The target is an Agenet domain-containing protein from the Solanaceae, with this sequence: MSRSLQIGSNQRDRNEFSATPSIKNGNALRIINEYEKGDEVEVASQELGFIGSYYAATIICSTGDDYYRIKYKTLLTDDESEPLEDVFSAPEIRPVPPHQHETMSENGFRLYDMVDVFDNDGWWFGFISAKVGDEYYVYFPTTADNIAYPPHALRFHQEWSNGKWIFLPRQGKIFNLY

The starting design is a 78-residue minibinder: MTKEEKKKETLKKVRKAAKKLKKLFKENGLSVEWLGAVEYMLKFAEKNSDNLNFLEEALERLEYYEEQVKKLEEERKQ

A model of the two together, with the target as the first chain:
Amino acid sequence: MSRSLQIGSNQRDRNEFSATPSIKNGNALRIINEYEKGDEVEVASQELGFIGSYYAATIICSTGDDYYRIKYKTLLTDDESEPLEDVFSAPEIRPVPPHQHETMSENGFRLYDMVDVFDNDGWWFGFISAKVGDEYYVYFPTTADNIAYPPHALRFHQEWSNGKWIFLPRQGKIFNLY
Amino acid sequence: MTKEEKKKETLKKVRKAAKKLKKLFKENGLSVEWLGAVEYMLKFAEKNSDNLNFLEEALERLEYYEEQVKKLEEERKQ
Repeated sequence: MSRSLQIGSNQRDRNEFSATPSIKNGNALRIINEYEKGDEVEVASQELGFIGSYYAATIICSTGDDYYRIKYKTLLTDDESEPLEDVFSAPEIRPVPPHQHETMSENGFRLYDMVDVFDNDGWWFGFISAKVGDEYYVYFPTTADNIAYPPHALRFHQEWSNGKWIFLPRQGKIFNLY
Repeated sequence: MTKEEKKKETLKKVRKAAKKLKKLFKENGLSVEWLGAVEYMLKFAEKNSDNLNFLEEALERLEYYEEQVKKLEEERKQ
């Protein structure tokens, strides 16, 4: 493995379910997870629990066989001198999700909305459990934590699958944002 | 119907809807995160079952997701 073995096997087993389909007869089928230097992306943390988290990064280069070297946007080396770098396989990388209109967050989140919470330099999956004053409580299934956040720390959850954005909207018929 | 009877009936519907949605998610290849989210939403609703609003919102949300996944299935068959 080209990456650290600090993460338990359960994290790698989760990635098996999103593994790239096989390429047959040369270029007959391809996953559209091909990235170029400078692309803004999000990478799946090896510290994922049951519910995934993602960290913003920039593609530095391909290292071959659908692996990419990335530079984190905000995570730093231990001495804080420079952005942290790491190598990820294409299935562990996704584009930055489509911009969510500010009026959606101004119109509020509802109980059981699936959200990502920005905290500790990453986006963490959870769902809305309460609203108290101007803040929303988010329940995190993997830790059973229930923590309050301001609306600007939240975004609606979206899933990147087979080159398409999928999300299950709370209202309306907007999904597959591409 | 009493309020307590309504809570019991609604919770039964929530349990049934969650089981059905997890099956639909599996059949459509949605990620394991979605299966986990449904299970924890069910557990959260059960933990707060004294509040009819939590039960009704859970049921409405699960049924809405079922509708959306069925639309995804239909689009994939086109």

The site is a patch of target strands and loops. Y112, M114, F125, F127 and L168 offer a largely hydrophobic surface, accompanied by the charges of R110, D113, E159 and R170. The binder covers it with helices 2 and 3 and the loop leading into helix 2. Swaps are always in the binder, and residues numbered above 78 always belong to the target. Structures and binding scores alike are computed, not measured in the lab. Each step is compared with the working design, the best one so far.

What does Y65W+V69S do to the starting design? It is predicted to diminish binding sharply. On helix 3, Y65 rests against target M114 and L168, while V69 has no consistent partner. The variant cannot be placed reliably on the target, so neither swap can be singled out.

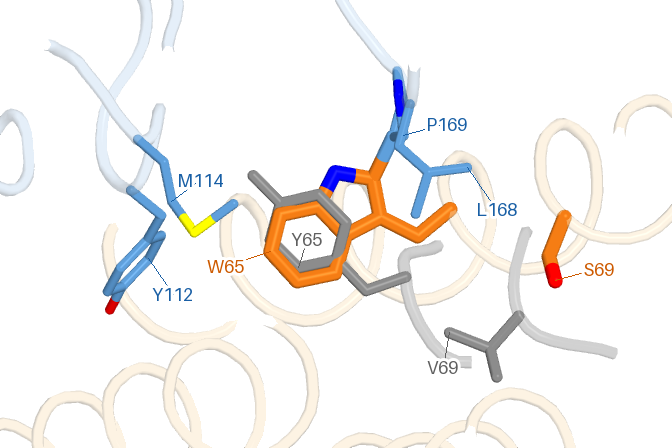
Y65W+V69S near target Y112, M114, L168 and P169, with old side chains in gray, new ones in orange and target residues in blue. Each close-up shows one of several predicted models, with close polar atoms joined by dashes; only those that persist from model to model count as bonds in the text.

How does A58K+R76N fare? It is far inferior by the score. Little A58 sits against target Y112, and R76 only grazes I166. A long, charged lysine may fit badly against that ring, though the variant has no dependable pose to confirm it.

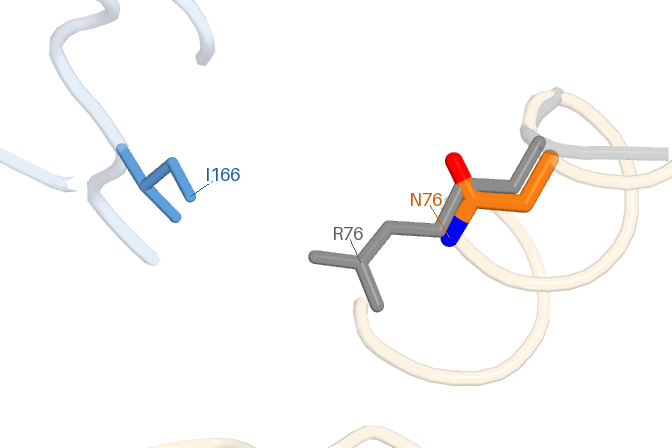
R76N beside target I166, with the variant laid onto the earlier design's pose.

What about A58D+Y64L? This is a much poorer predicted binder, again with an uncertain pose. Y64 lies along target P169, R170 and Q171 and hydrogen bonds to the P169 backbone, which a leucine side chain cannot do. Both charged replacements for A58 have accompanied large losses, hinting that charge is unwelcome beside Y112, but neither comes alone.

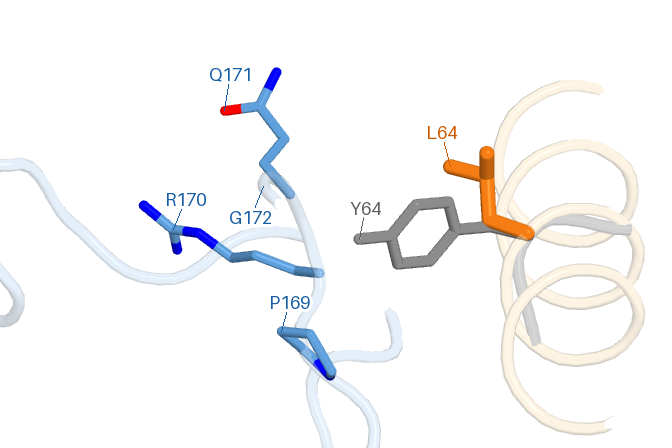
Y64L laid onto the earlier pose, near target P169, R170 and Q171.

Does Y64E+Y65I change things? Predicted binding stays about level, and the starting design remains. E64 keeps only the contact with target R170, and I65 just brushes M114 and L168. The binder shifts, and R61 trades its salt bridge with D113 for a hydrogen bond to the L168 backbone. New packing, Y40 on F127 and Q68 on L168, may offset the losses.

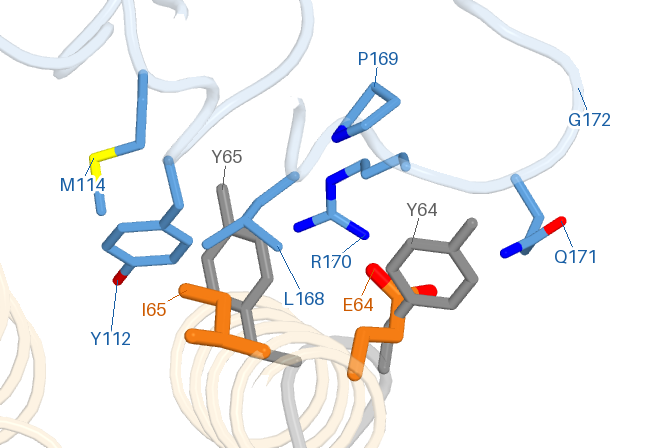
Y64E+Y65I among target M114, L168, P169 and R170.

What happens with F54I+E57A? The pair is inferior by the score. F54 and E57 both lean on target L111; E57 also meets Y112, to which F54 makes a backbone hydrogen bond. Smaller side chains plausibly cover this corner less well, but the new pose is too uncertain to tell.

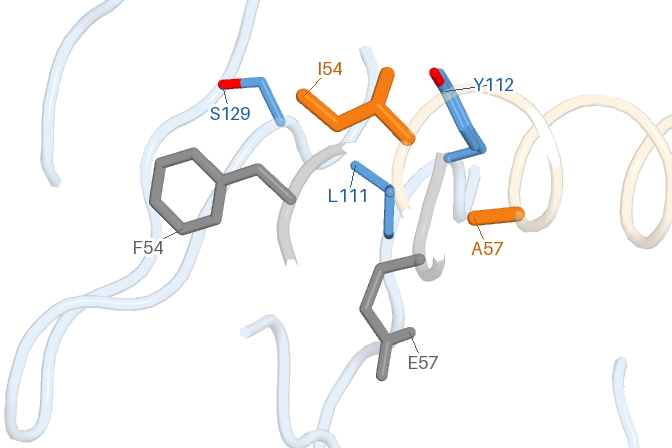
F54I+E57A beside target L111, Y112 and S129.

And F54Y alone? It scores about the same and is not kept. Tyrosine preserves the contact with target L111 and the backbone bond to Y112. In a shifted pose, E57 and E60 form salt bridges with R110, while F44 leaves F127 and E57 leaves L111. Either ring seems to serve.

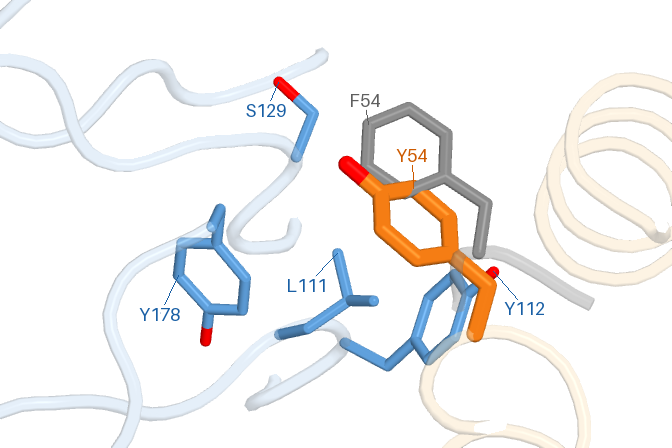
F54Y with target L111, Y112, S129 and Y178.

How does E33L+F44M play out on helix 2? It is predicted to diminish binding. E33 rests against target I51, whereas L33 meets F125. The ring of F44 spans target Y112, F127 and S129, but M44 only grazes Y112. The binder shifts, bringing A37 and Y40 onto F127 and breaking F54's backbone bond to Y112. Losing the ring's broad coverage is a plausible cause, though E33L may share the blame.

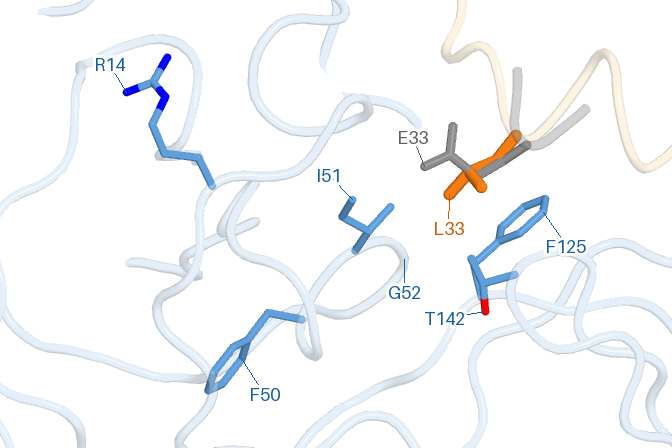
E33L near target I51, G52, F125 and T142.

Where does N53Y+V69I land? It is predicted to boost binding and becomes the working design. Neither original residue has a lasting target contact. Now Y53 lies against target L111, and I69 lightly touches F167. Elsewhere, L30 reaches E159 and E57 pairs with R110. Covering a hydrophobic leucine with a ring is a plausible benefit, although the two swaps are not separated.

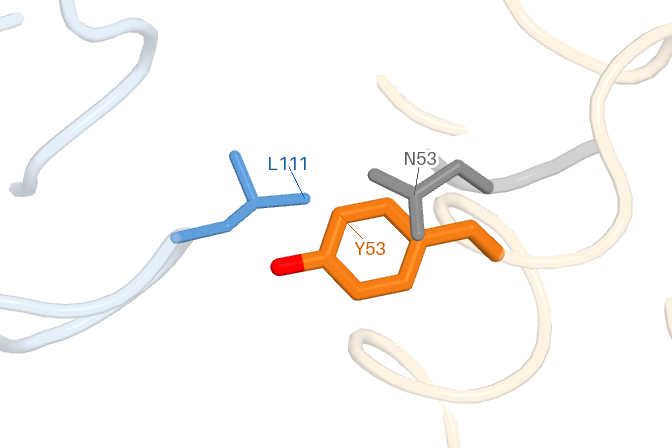
N53Y next to target L111.

What does Y40E do on helix 2? It leaves predicted binding essentially unchanged, so Y40 stays. Glutamate retains the tyrosine's contacts with target F127, Y139 and P141, gives up A144 and adds a hydrogen bond to Y139. The trade appears even.

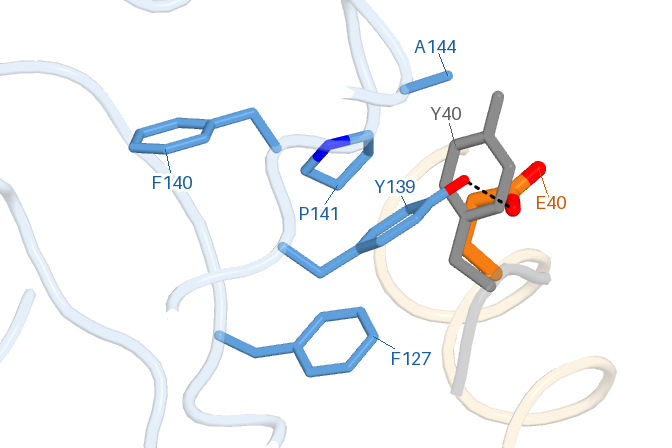
Y40E among target F127, Y139, P141 and A144.

How does E57I compare? It is far inferior by the score. Isoleucine still meets target L111 and Y112 but cannot make glutamate's salt bridge to R110. Neighbors suffer too: Y53 leaves L111, F44 leaves S129, and F54 loses its backbone bond to Y112. That wider loosening may matter more than the charge itself.

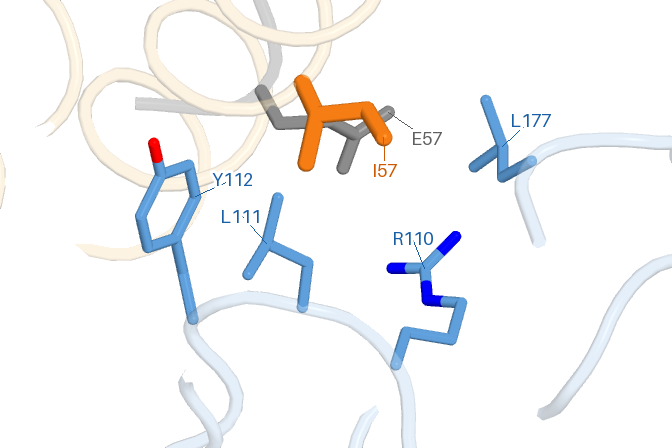
E57I near target R110, L111 and Y112.

What comes of W34M+R61A? The result is a better predicted binder, and both swaps carry forward. M34 keeps tryptophan's packing against target M114, F125 and E159, without its hydrogen bond to E159. A61 lies against Y112 and R170. It gives up arginine's salt bridge to D113 and bond to the Y112 backbone, but also removes a positive charge close to R110. Y65 now bonds to that backbone, and M41 reaches M114. Less repulsion and a closer fit could both contribute.

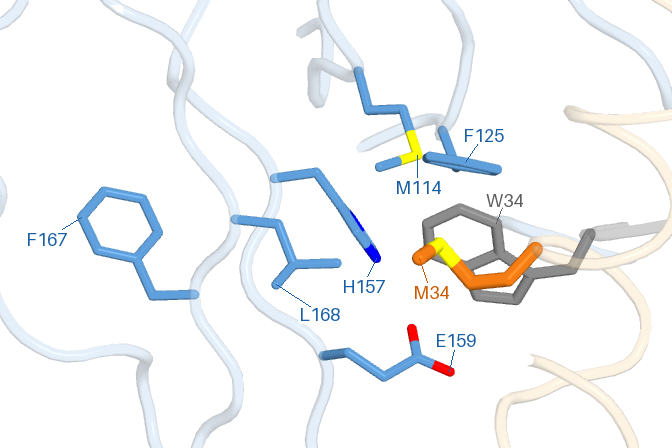
W34M among target M114, F125, H157 and E159.

What is the effect of S31E in the loop? It is predicted to diminish binding. S31 holds target E159 through backbone and side-chain hydrogen bonds, whereas E31 finds no stable partner. A small hydroxyl suits that carboxylate, and another negative charge is probably repelled.

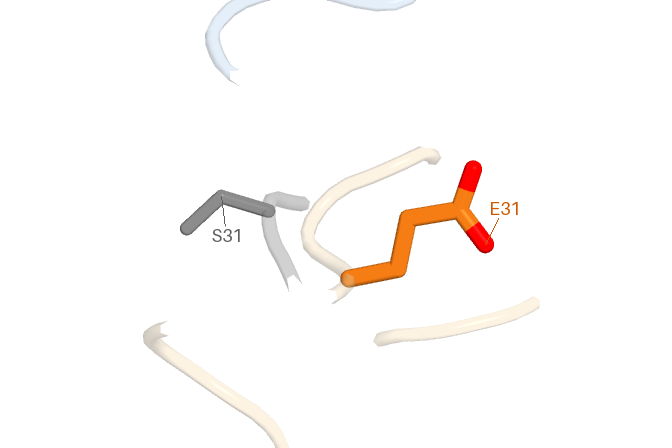
S31E, with the old binder laid onto the new pose and no target residue near enough to draw.

Does reversing a charge with E60K matter? The score hardly moves, and the swap is left behind. E60's salt bridge with target R110 gives way to a glancing contact between K60 and R170. E57 also loses its bridge to R110, suggesting that these pairings are dispensable here.

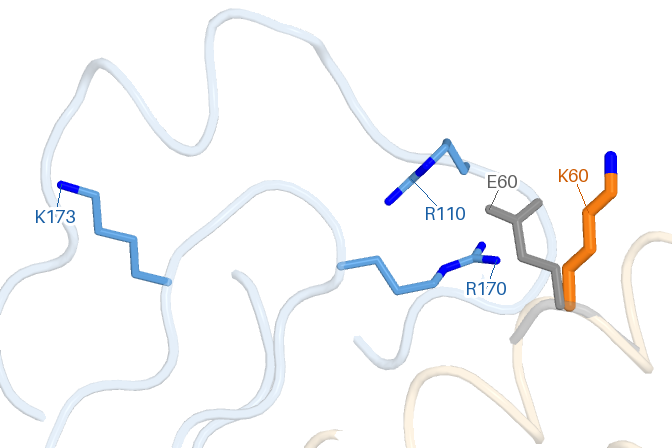
E60K near target R110, R170 and K173.

How about M34I+E57W? It makes a much poorer predicted binder, with no trustworthy pose. Branched isoleucine may fit target M114 and F125 less well than flexible methionine, and tryptophan may crowd E57's place by R110, L111 and Y112. Either swap could be responsible.

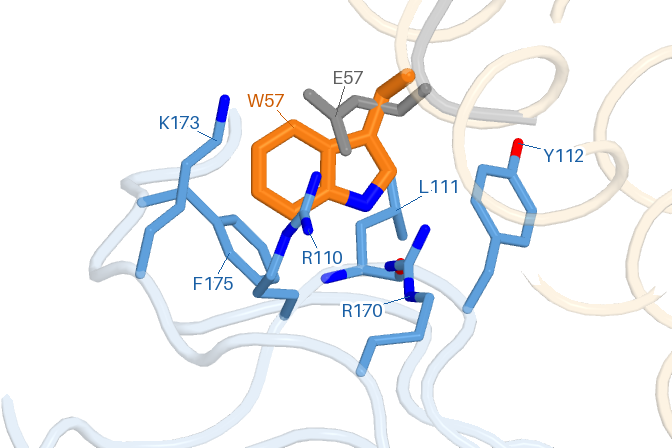
E57W laid onto the earlier pose, near target R110, L111, Y112 and R170.

What follows from L30D+F44T? It is inferior by the score. L30 touches target I166, but D30 has no regular contact. F44 spans Y112, F127 and S129, while T44 scarcely reaches Y112. The binder shifts and S31 loses its bonds to E159, so removing these hydrophobic side chains seems to unsettle the loop as well.

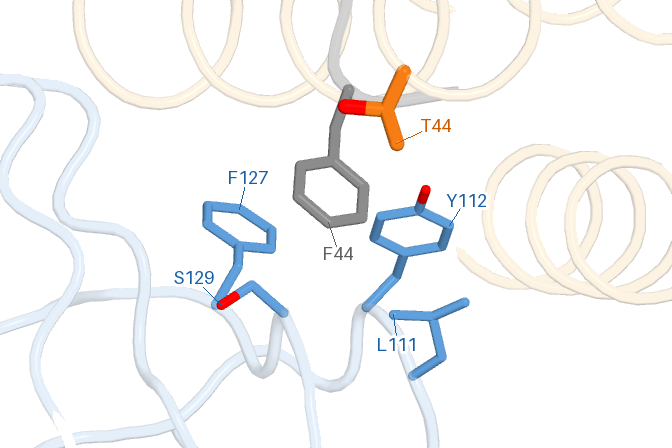
F44T beside target L111, Y112, F127 and S129.

What does A45Y bring? It is predicted to diminish binding. Tyrosine, like alanine, only skims target Y112. Despite some new contacts elsewhere, Y53 comes off L111, Y65 comes off R170, and F54 loses its backbone bond to Y112. The extra bulk may be nudging helix 3 out of place.

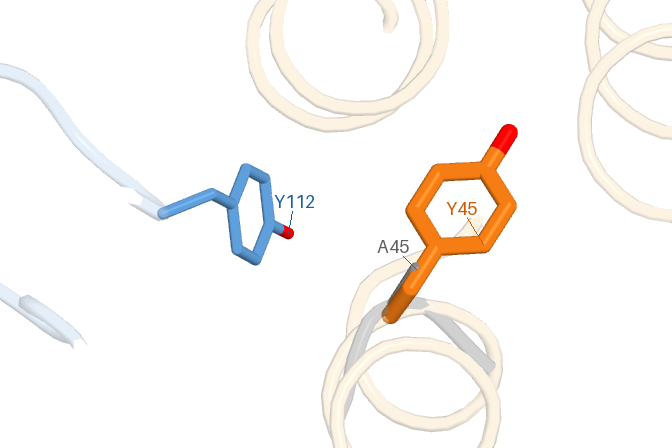
A45Y next to target Y112.

How does Y40E fare on the current working design? This time it is superior by the score and is kept. E40 hydrogen bonds to target Y139 and rests against Y139 and P141, dropping tyrosine's contact with F127, while E60 gains a salt bridge to R170. The Y139 bond also formed in the earlier, neutral step, so it cannot alone explain the gain. The benefit may depend on W34M+R61A.

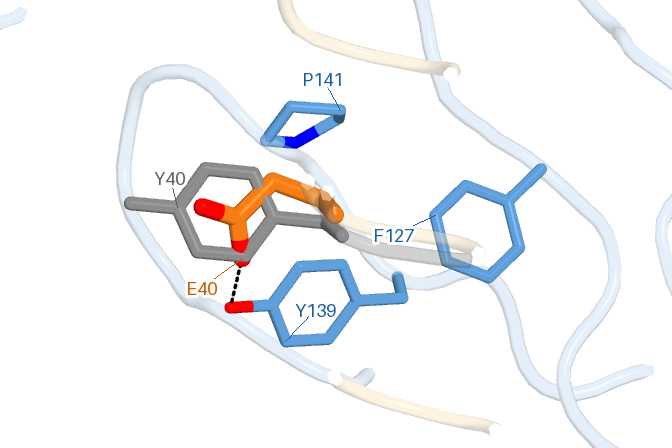
Y40E with target F127, Y139 and P141.

And Y65W by itself? Predicted binding is about the same, so Y65 stays. Tryptophan still covers target M114 and L168, and bonds to the L168 backbone in place of tyrosine's bonds to the Y112 and M114 backbones. This casts suspicion on V69S in the first step, although the surrounding design has since changed.

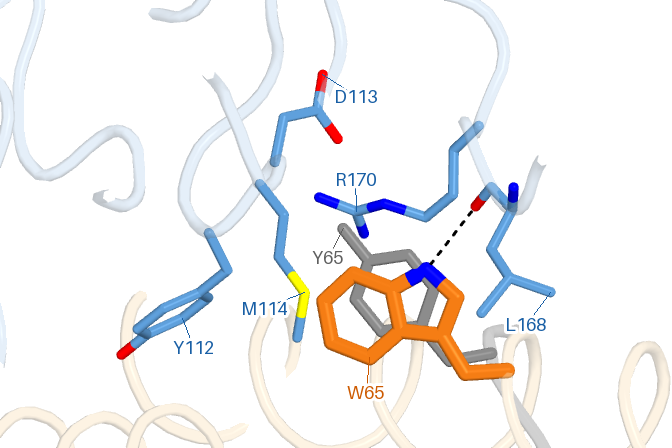
Y65W among target Y112, M114, L168 and R170.

The best design overall carries W34M+Y40E+N53Y+R61A+V69I and is a far better predicted binder than the start, with a confidently modelled interface: MTKEEKKKETLKKVRKAAKKLKKLFKENGLSVEMLGAVEEMLKFAEKNSDNLYFLEEALEALEYYEEQIKKLEEERKQ

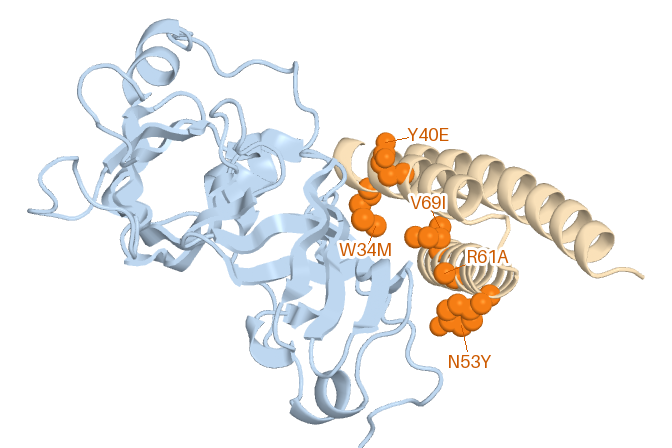
The final complex, with the target in pale blue, the binder in pale orange and side chains that differ from the start as orange spheres.

The predictions favor a binder that covers the target's hydrophobic surface: M34 and M41 over M114 and its aromatic neighbors, F44 across Y112 and F127, and rings at 53 and 54 against L111. Position 65 accepts tyrosine or tryptophan against M114 and L168, with a hydrophobic residue nearby at 69. The favored polar partners are S31 for target E159, E40 for Y139 in the final setting, and E57 beside R110 and Y112. The charge at 60 matters less.

They argue against glutamate at 31, bulk at 45 and isoleucine at 57. More tentatively, since the evidence comes from paired swaps, they disfavor charge at 58 and losing the ring at 44, and prefer alanine to arginine at 61. Avoid disturbing the backbone hydrogen bond between binder position 54 and target Y112, because every variant modelled as losing it is a poorer predicted binder.